The target is methylated-DNA--protein-cysteine methyltransferase from Desulfurococcaceae: MLVLEPNKGFLRKADKKELYEAIYILTMLIPIGKVTTYKSIAKVLGVHPRLVGIALKKNKKPIIIPCHRVISSDGSIRGYSVGGKNVKKKLLEIEGVRIIGEKVDPKYIIDISEQLIS

The starting design is a 75-residue minibinder: SKKDVEEFLQKYLRKALEAVKKNDLKLLKKVTREFAKEHKESVKREPKYKKDYEEAKNTFFLNYLLIKKEIKENQ

Here is the predicted structure of the unmutated complex.
Amino acid sequence: MLVLEPNKGFLRKADKKELYEAIYILTMLIPIGKVTTYKSIAKVLGVHPRLVGIALKKNKKPIIIPCHRVISSDGSIRGYSVGGKNVKKKLLEIEGVRIIGEKVDPKYIIDISEQLIS
Amino acid sequence: SKKDVEEFLQKYLRKALEAVKKNDLKLLKKVTREFAKEHKESVKREPKYKKDYEEAKNTFFLNYLLIKKEIKENQ
């Protein structure tokens, strides 16, 4: 993963802090009433979805960075650092996301790359 | 060719840098939309290099996100 040095115009290897920050910025683009997947975020940055999960678990600003809006590719709701799976489910339902059994209705799952071009 | 991919990436990184220098978030968003359109066209034109174009897209969007954050923090 390469980052542009603005003063010199050359590319260098991104560090972990830069990758985490990019993950948080992408997460902030998820609108209320929608969700995306770890895989969708990972695809934008060319990283492994596990790195996305690690970054979101380390999120220190859960009100500003809505990590509860990130789910597994199969539509399932995994853990959430603030109160676990049940709190994550309730937050999504309050935001208008439909959950059928243990899975988010696919209508509410977006490809986060589409938010980059709007 | 791989050279075409590199030229494509460098073109849009230079345009994004110009938006940073002008502190112009609206210009940066325009650059991003143009990148996405040309990326799709380039993949259709050179499907053999689809993976190379995907890597260029990953690099561009990483830099776009970090540049966008920097512009917002200065406003």
């Amino acid at each position: 993963m390469l980052v542009l040095e603005p003063n010199k115009g050359f590319l260098r290897k991104a560090d972990k802090k830069e990758l985490y920050e990019a993950i948080y910025i992408l997460t902030m683009l998820i609108p209320i009433g929608k969700v995306t997947t770890y895989k969708s975020i990972a695809k934008v940055l060319g990283v492994h979805p596990r790195l996305v999960g690690i970054a979101l678990k380390k999120n220190k600003k859960p009100i500003i960075i809505p990590c509860h809006r990130v789910i597994s590719s199969d539509g399932s709701i995994r853990g959430y650092s603030v109160g676990g799976k049940n709190v994550k489910k309730k937050l999504l339902e309050i935001e208008g996301v439909r959950i059928i059994g243990e899975k988010v209705d696919p209508k509410y799952i977006i490809d986060i790359s589409e938010q980059l071009i709007s | 060719s791989k050279k075409d991919v590199e030229e494509f990436l460098q073109k849009y990184l230079r345009k994004a840098l110009e938006a940073v220098k002008k502190n112009d978030l609206k210009l940066l968003k325009k650059v991003t939309r143009e990148f996405a359109k040309e990326h799709k066209e380039s993949v259709k034109r050179e499907p053999k290099y689809k993976k190379d174009y995907e890597e260029a897209k990953n690099t561009f969007f990483l830099n776009y996100l970090l540049i966008k954050k920097e512009i917002k923090e200065n406003q």

The site combines target strands carrying Leu2, Val3, Leu4 and Leu11 with a helical surface that includes Leu19, Ala22, Ile25, Leu26 and Leu45. These nonpolar residues are joined by the acidic Glu18 and Glu21 and by the end of the target chain, Leu116 to Ser118. The binder starts out making most of its contacts through helix 3. All structures and binding effects described here are predictions, and none has been measured.

## Trial 1: Leu66Tyr

With Leu66Tyr, the binder is predicted to hold the target far more loosely than the starting design does. Leu66, on helix 3, rests against the target's Val3, Glu18 and Glu21. The tyrosine variant has no reliable placement on the target, so it is only an inference that the ring fits this space poorly.

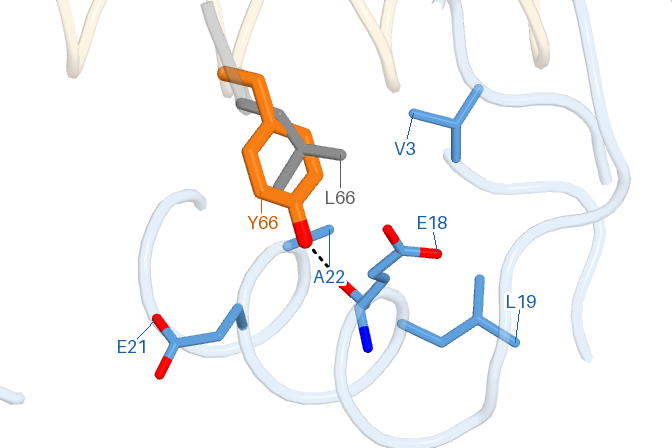
Leu66Tyr, with the old side chain in gray, the new one in orange, and target residues including Val3, Glu18 and Glu21 in blue. The close-ups each come from a single predicted structure, whose polar contacts are dashed; only those that persist from model to model count as bonds in the text.

## Trial 2: Asn63Asp

In silico, the Asn63Asp variant's affinity falls sharply. Asn63, on helix 3, hydrogen-bonds to the target backbone at Leu2 and Leu4. Aspartate keeps the Leu4 bond and the packing against target Val3 and Leu4, but loses the Leu2 bond. Elsewhere, binder Leu66 leaves target Val3, and binder Leu65 gains target Leu116.

An amide can both donate and accept hydrogen bonds, whereas a carboxylate only accepts, which probably makes aspartate a poor partner for this strand.

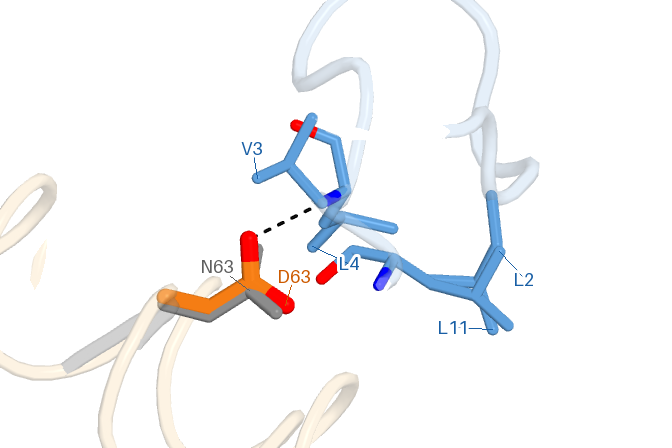
Asn63Asp beside target Leu2, Val3, Leu4 and Leu11.

## Trial 3: Tyr64Phe + Leu66Arg

Following Tyr64Phe + Leu66Arg, the complex shows greatly impaired predicted binding. Binder Tyr64, which lies against target Leu116, loses its hydroxyl, while position 66 becomes long and charged. Arginine might seem to suit the target's Glu18 and Glu21, but no dependable complex emerges, and the two effects cannot be separated.

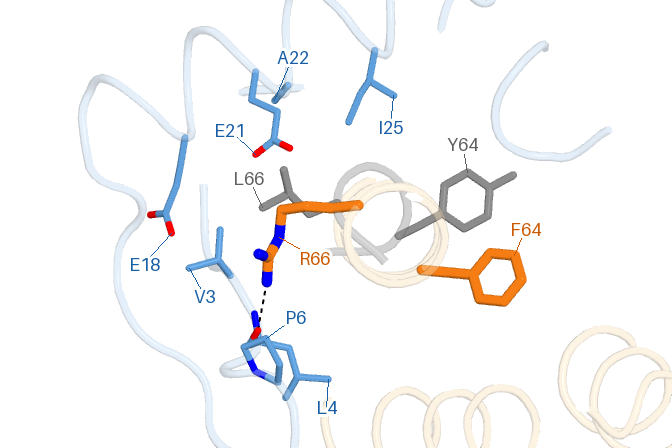
Tyr64Phe + Leu66Arg, with target residues including Val3, Glu18, Glu21 and Ile25.

## Trial 4: Arg33Val + Lys57Phe + Asn63Tyr

According to the structural model, Arg33Val + Lys57Phe + Asn63Tyr greatly decreases binding. In the starting binder, Arg33 on helix 2 only grazes target Ile117 and Ser118, and Lys57 on helix 3 has no lasting contact. Losing Asn63's bonds to the target backbone is therefore the likeliest cause, though the variant's position is too uncertain to check this.

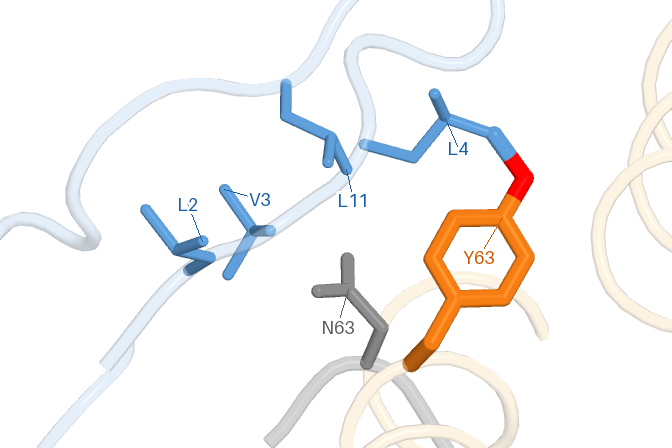
Asn63Tyr beside target Leu2, Val3, Leu4 and Leu11.

## Trial 5: Lys29Phe + Asn63Ile + Leu65Tyr

If the binder takes on Lys29Phe + Asn63Ile + Leu65Tyr, its engagement with the target is expected to be severely impaired. Lys29, on helix 2, merely brushes target Ser118. However, isoleucine cannot reproduce Asn63's side-chain hydrogen bonds, and tyrosine may crowd the place where Leu65 meets target Ala22, Ile25 and Leu26. Without a trustworthy bound structure, both explanations remain open.

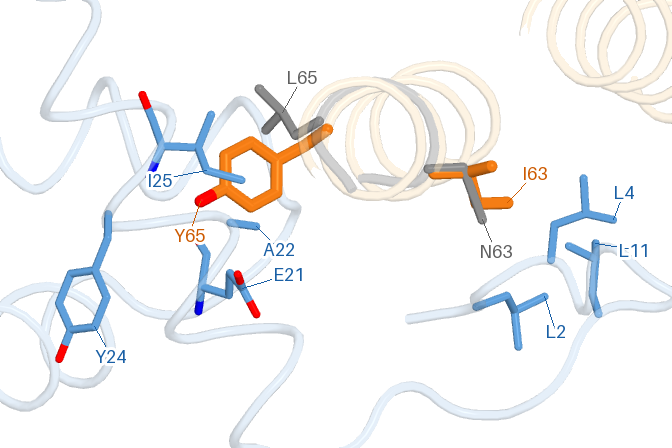
Asn63Ile + Leu65Tyr laid onto the earlier design's pose, near target Leu2, Leu4, Ala22 and Ile25.

## Trial 6: Gln10Leu + Leu62Pro + Leu65Ile

With Gln10Leu + Leu62Pro + Leu65Ile, predicted binding is far looser, and no clear docking arrangement appears. Gln10, on helix 1, hardly reaches target Leu11, whereas Leu62 nestles among target Met1, Val3, Leu19 and Leu45. Proline probably sacrifices that packing and distorts helix 3, although the altered branching at binder position 65 could also contribute.

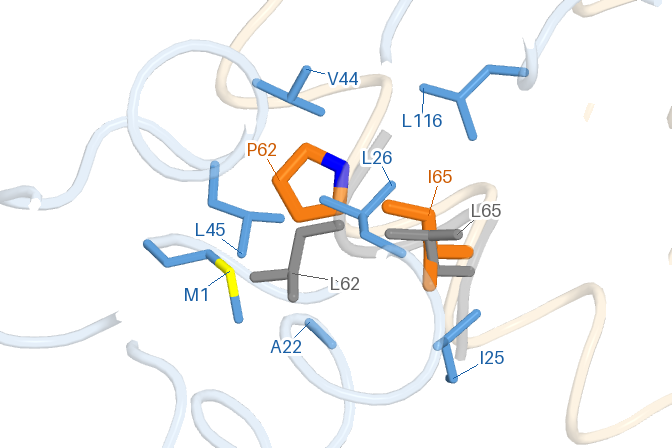
Leu62Pro + Leu65Ile, with target residues including Met1, Ala22, Ile25 and Leu45.

## Trial 7: Asn58Ile + Leu62Tyr + Tyr64Ile

The computed affinity of Asn58Ile + Leu62Tyr + Tyr64Ile declines steeply. Asn58, on helix 3, hydrogen-bonds to the target backbone at Lys43 and Val44, which an isoleucine side chain cannot do. The binder also gains bulk at position 62 and loses the ring that meets target Leu116. Any of these could matter, and the variant cannot be placed with confidence.

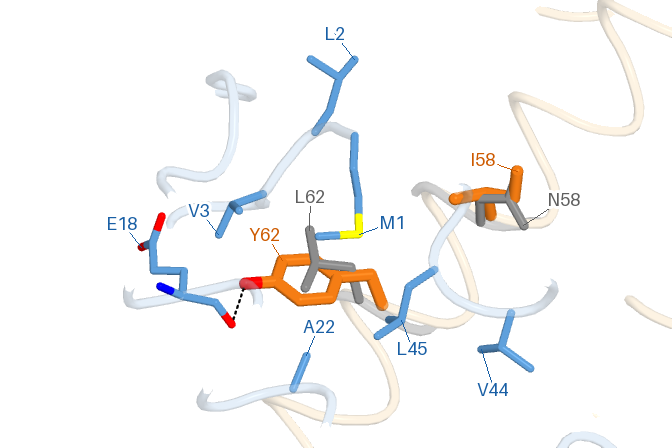
Asn58Ile + Leu62Tyr near target Met1, Val3, Val44 and Leu45.

## Trial 8: Tyr64His + Lys69Arg

In the model, Tyr64His + Lys69Arg decreases binding. Arg69, on helix 3, preserves lysine's salt bridge to target Glu21 and its packing against Glu21 and Ile25. His64 largely loses touch with target Leu116, although binder Leu65 picks up that residue. The smaller, more polar ring is a plausible cause, but a cost from arginine is not excluded.

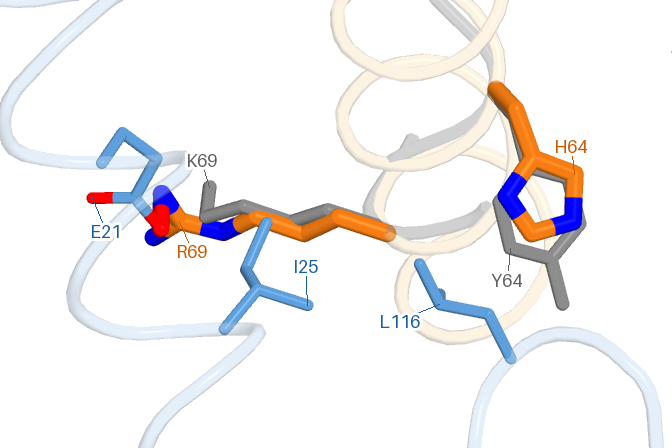
Tyr64His + Lys69Arg with target Glu21, Ile25 and Leu116.

## Trial 9: Leu62Val

Leu62Val is predicted to reduce binding to the target. Valine still meets target Met1 and Leu45 but no longer reaches Val3 or Leu19, and binder Leu66 also loses target Val3. Both side chains are nonpolar, so the result suggests that this position needs leucine's reach as well as its greasiness.

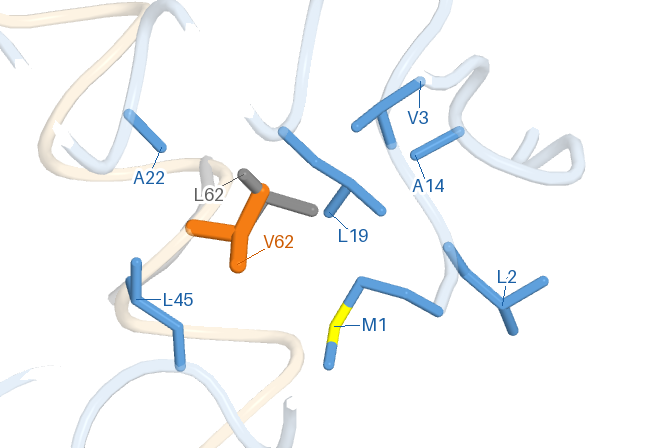
Leu62Val among target residues including Met1, Val3, Leu19 and Leu45.

## Trial 10: Leu13Trp

If the binder takes on Leu13Trp, its modelled engagement is greatly impaired. Leu13, on helix 1, sits against target Leu11. Tryptophan contacts target Leu4 instead, and binder Asn58 loses its packing with target Met1. The large ring may shift how the binder sits on the strands.

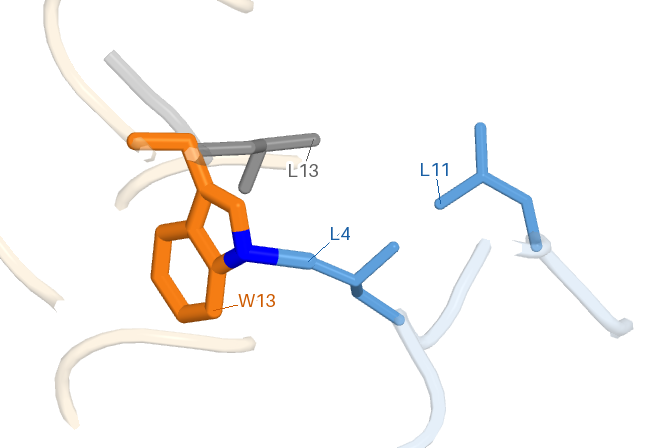
Leu13Trp beside target Leu4 and Leu11.

## Trial 11: Leu66Val

With Leu66Val, the binder is expected to bind far more loosely. Leucine's contacts with target Val3, Glu18 and Glu21 give way to an uncertain binding arrangement. Valine is shorter and less comfortable in a helix. Since the larger tyrosine also fares badly, leucine's particular shape seems to matter here.

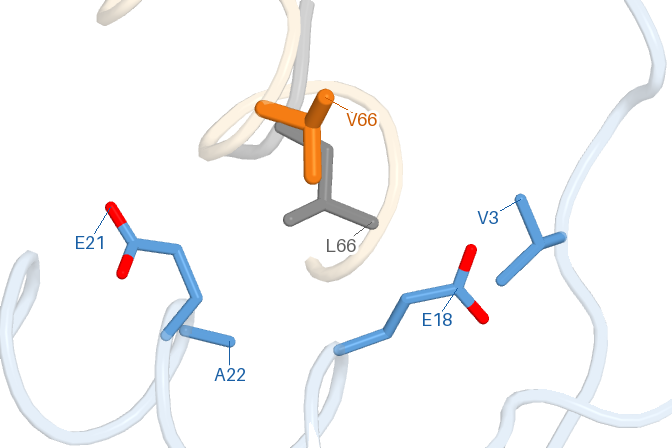
Leu66Val with target Val3, Glu18, Glu21 and Ala22.

## Trial 12: Phe61Tyr

In silico, Phe61Tyr improves affinity over the starting design. The helix 3 ring keeps its contact with target Leu116 and now also reaches target Val44. The added hydroxyl may help by extending the side chain, as no new hydrogen bond appears. This variant becomes the best design so far.

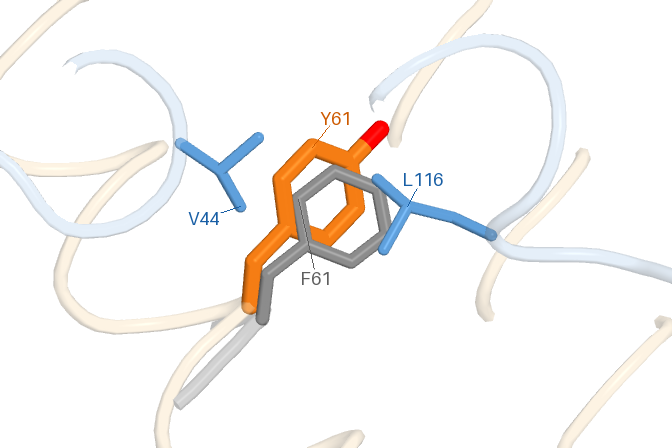
Phe61Tyr with target Val44 and Leu116.

## Trial 13: Lys29Arg + Glu70Gln

Following Lys29Arg + Glu70Gln, predicted binding is weaker than in the best design so far. In that design, Lys29 lies against target Ile117 and hydrogen-bonds to the backbone of target Ser118, while arginine only skims Ser118. Position 70, on helix 3, grazes target Pro6 either way, so the lost helix 2 contacts seem the likelier cause.

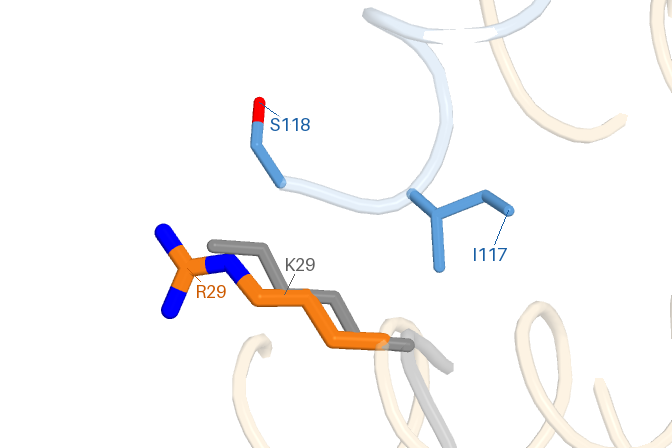
Lys29Arg beside target Ile117 and Ser118.

## Trial 14: Arg33Trp + Lys69Phe

According to the model, Arg33Trp + Lys69Phe sharply decreases binding. Phe69 retains contact with target Ile25 but loses both the packing and the salt bridge with target Glu21. Trp33 scarcely meets target Ile117, where arginine packs. Leaving the glutamate without its positive partner is probably costly, though neither substitution is tested alone.

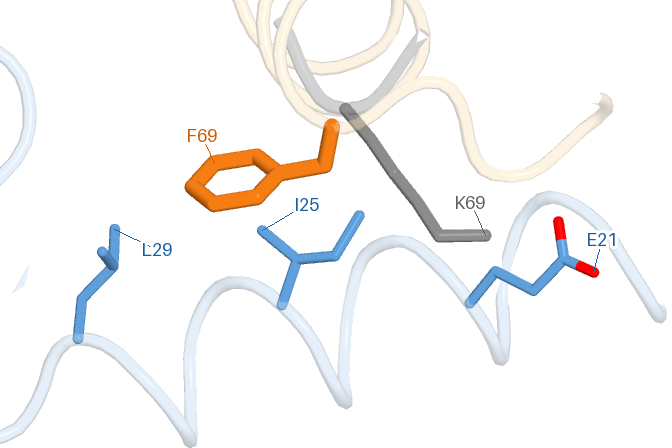
Lys69Phe with target Glu21, Ile25 and Leu29.

## Trial 15: Val20Leu + Thr59Ile

If the binder takes on Val20Leu + Thr59Ile, its engagement is expected to be enhanced. On helix 1, the longer Leu20 turns a glancing contact with target Pro6 into proper packing. On helix 3, Ile59 meets target Leu2 as threonine does, but with a wholly nonpolar side chain.

Either gain may offset the packing lost between binder Asn63 and target Leu4, and between binder Leu66 and target Val3. Both substitutions are carried forward with Tyr61.

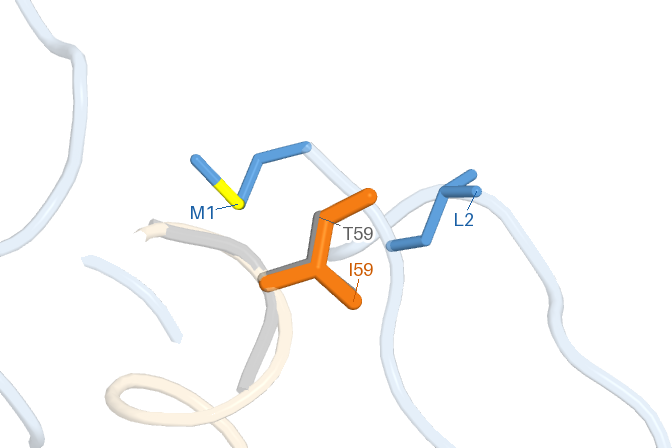
Thr59Ile beside target Met1 and Leu2.

## Trial 16: Asn58His

With Asn58His, the binder is predicted to bind about as tightly as the best design so far. Histidine keeps the packing against target Met1, Leu45 and Gly46 and the bonds to the target backbone at Lys43 and Val44. It adds a bond to Gly46, and the contacts do not explain why this brings no clear benefit. The variant is not kept.

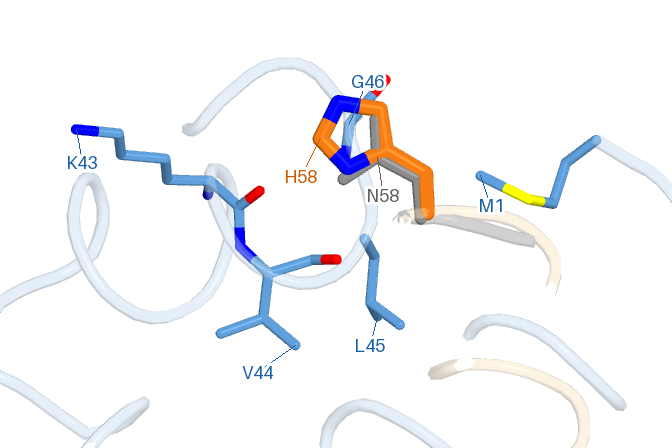
Asn58His with target Met1, Lys43, Val44, Leu45 and Gly46.

## Trial 17: Thr32Ser + Asn58His + Lys68Leu

The computed affinity of Thr32Ser + Asn58His + Lys68Leu improves over the best design so far. On helix 2, Ser32 trades threonine's packing against target Ile117 for a hydrogen bond to the backbone of target Leu116. His58 bonds to the target backbone at Lys43 and Gly46, dropping Val44. On helix 3, Leu68 lightly touches target Ile25 and Leu29, where lysine brushes Leu29, Leu116 and Ser118.

Binder Asn63 and Leu65 regain packing with target Leu4 and Ala22, respectively. Binder Lys29 releases target Ile117 and Ser118, and binder Tyr64 loses a bond to the backbone of target Leu116. Since Asn58His alone is about neutral, the gain probably involves one or both of its companions. All three are kept.

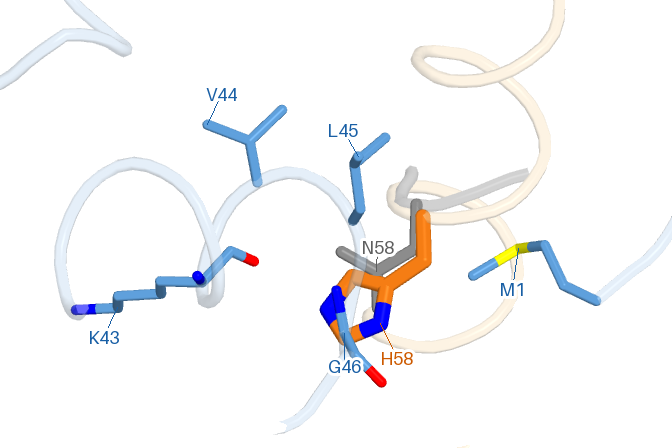
Asn58His in the combined variant, with target Met1 and Lys43 through Gly46.

## Trial 18: Arg33Glu + Leu62Ala + Leu65Tyr

Following Arg33Glu + Leu62Ala + Leu65Tyr, modelled binding is severely impaired, with no convincing bound structure. Glutamate reverses the charge of Arg33, which contacts target Ile117 and bonds to the backbone of Ser118. Alanine shortens position 62 even more than valine, and tyrosine enlarges position 65. All three are plausible liabilities.

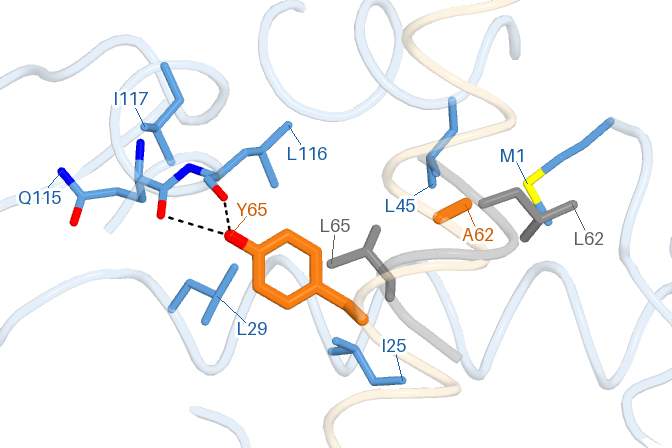
Leu62Ala + Leu65Tyr, with target residues including Met1, Ile25, Leu45 and Leu116.

## The final design

The best design overall comes from trial 17: SKKDVEEFLQKYLRKALEALKKNDLKLLKKVSREFAKEHKESVKREPKYKKDYEEAKHIFYLNYLLILKEIKENQ

It carries Val20Leu + Thr32Ser + Asn58His + Thr59Ile + Phe61Tyr + Lys68Leu. Its modelled interface is confident, and it is predicted to bind far better than the starting design.

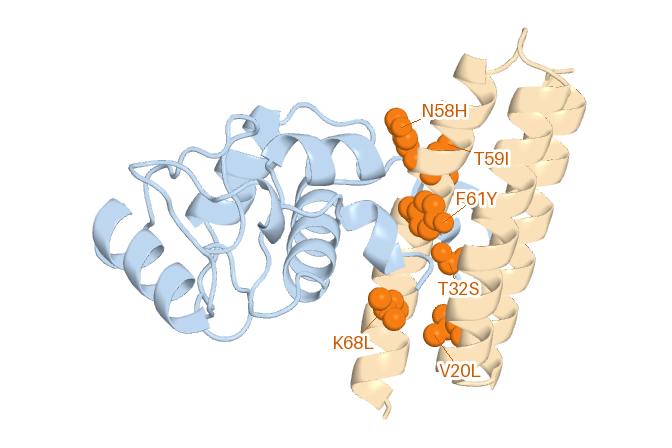
The final complex, with the target in pale blue, the binder in pale orange, and side chains that differ from the start as orange spheres.

## What this target wants

The predictions favor an interface carried by binder helix 3. Leucine suits position 62, against target Met1, Val3, Leu19 and Leu45, and position 66, against target Val3 and Glu21. Position 63 favors a neutral amide that pairs with the target backbone at Leu2 and Leu4. Leu65 on the target's nonpolar helical surface and a positive residue at 69 opposite target Glu21 also look valuable, though that evidence comes from combined substitutions.

Around this core, the predictions favor tyrosine at binder position 61, and probably at 64, against target Leu116, along with leucine at 13. Position 58 accepts asparagine or histidine, both of which bond to the target backbone. The binder's Leu20 and Ile59 are supported as a pair, and Ser32 and Leu68 only together with His58.

The substitutions to avoid, on these predictions, are those that shorten or enlarge the core leucines, put a bulky ring at 13, or take away the amide at 63.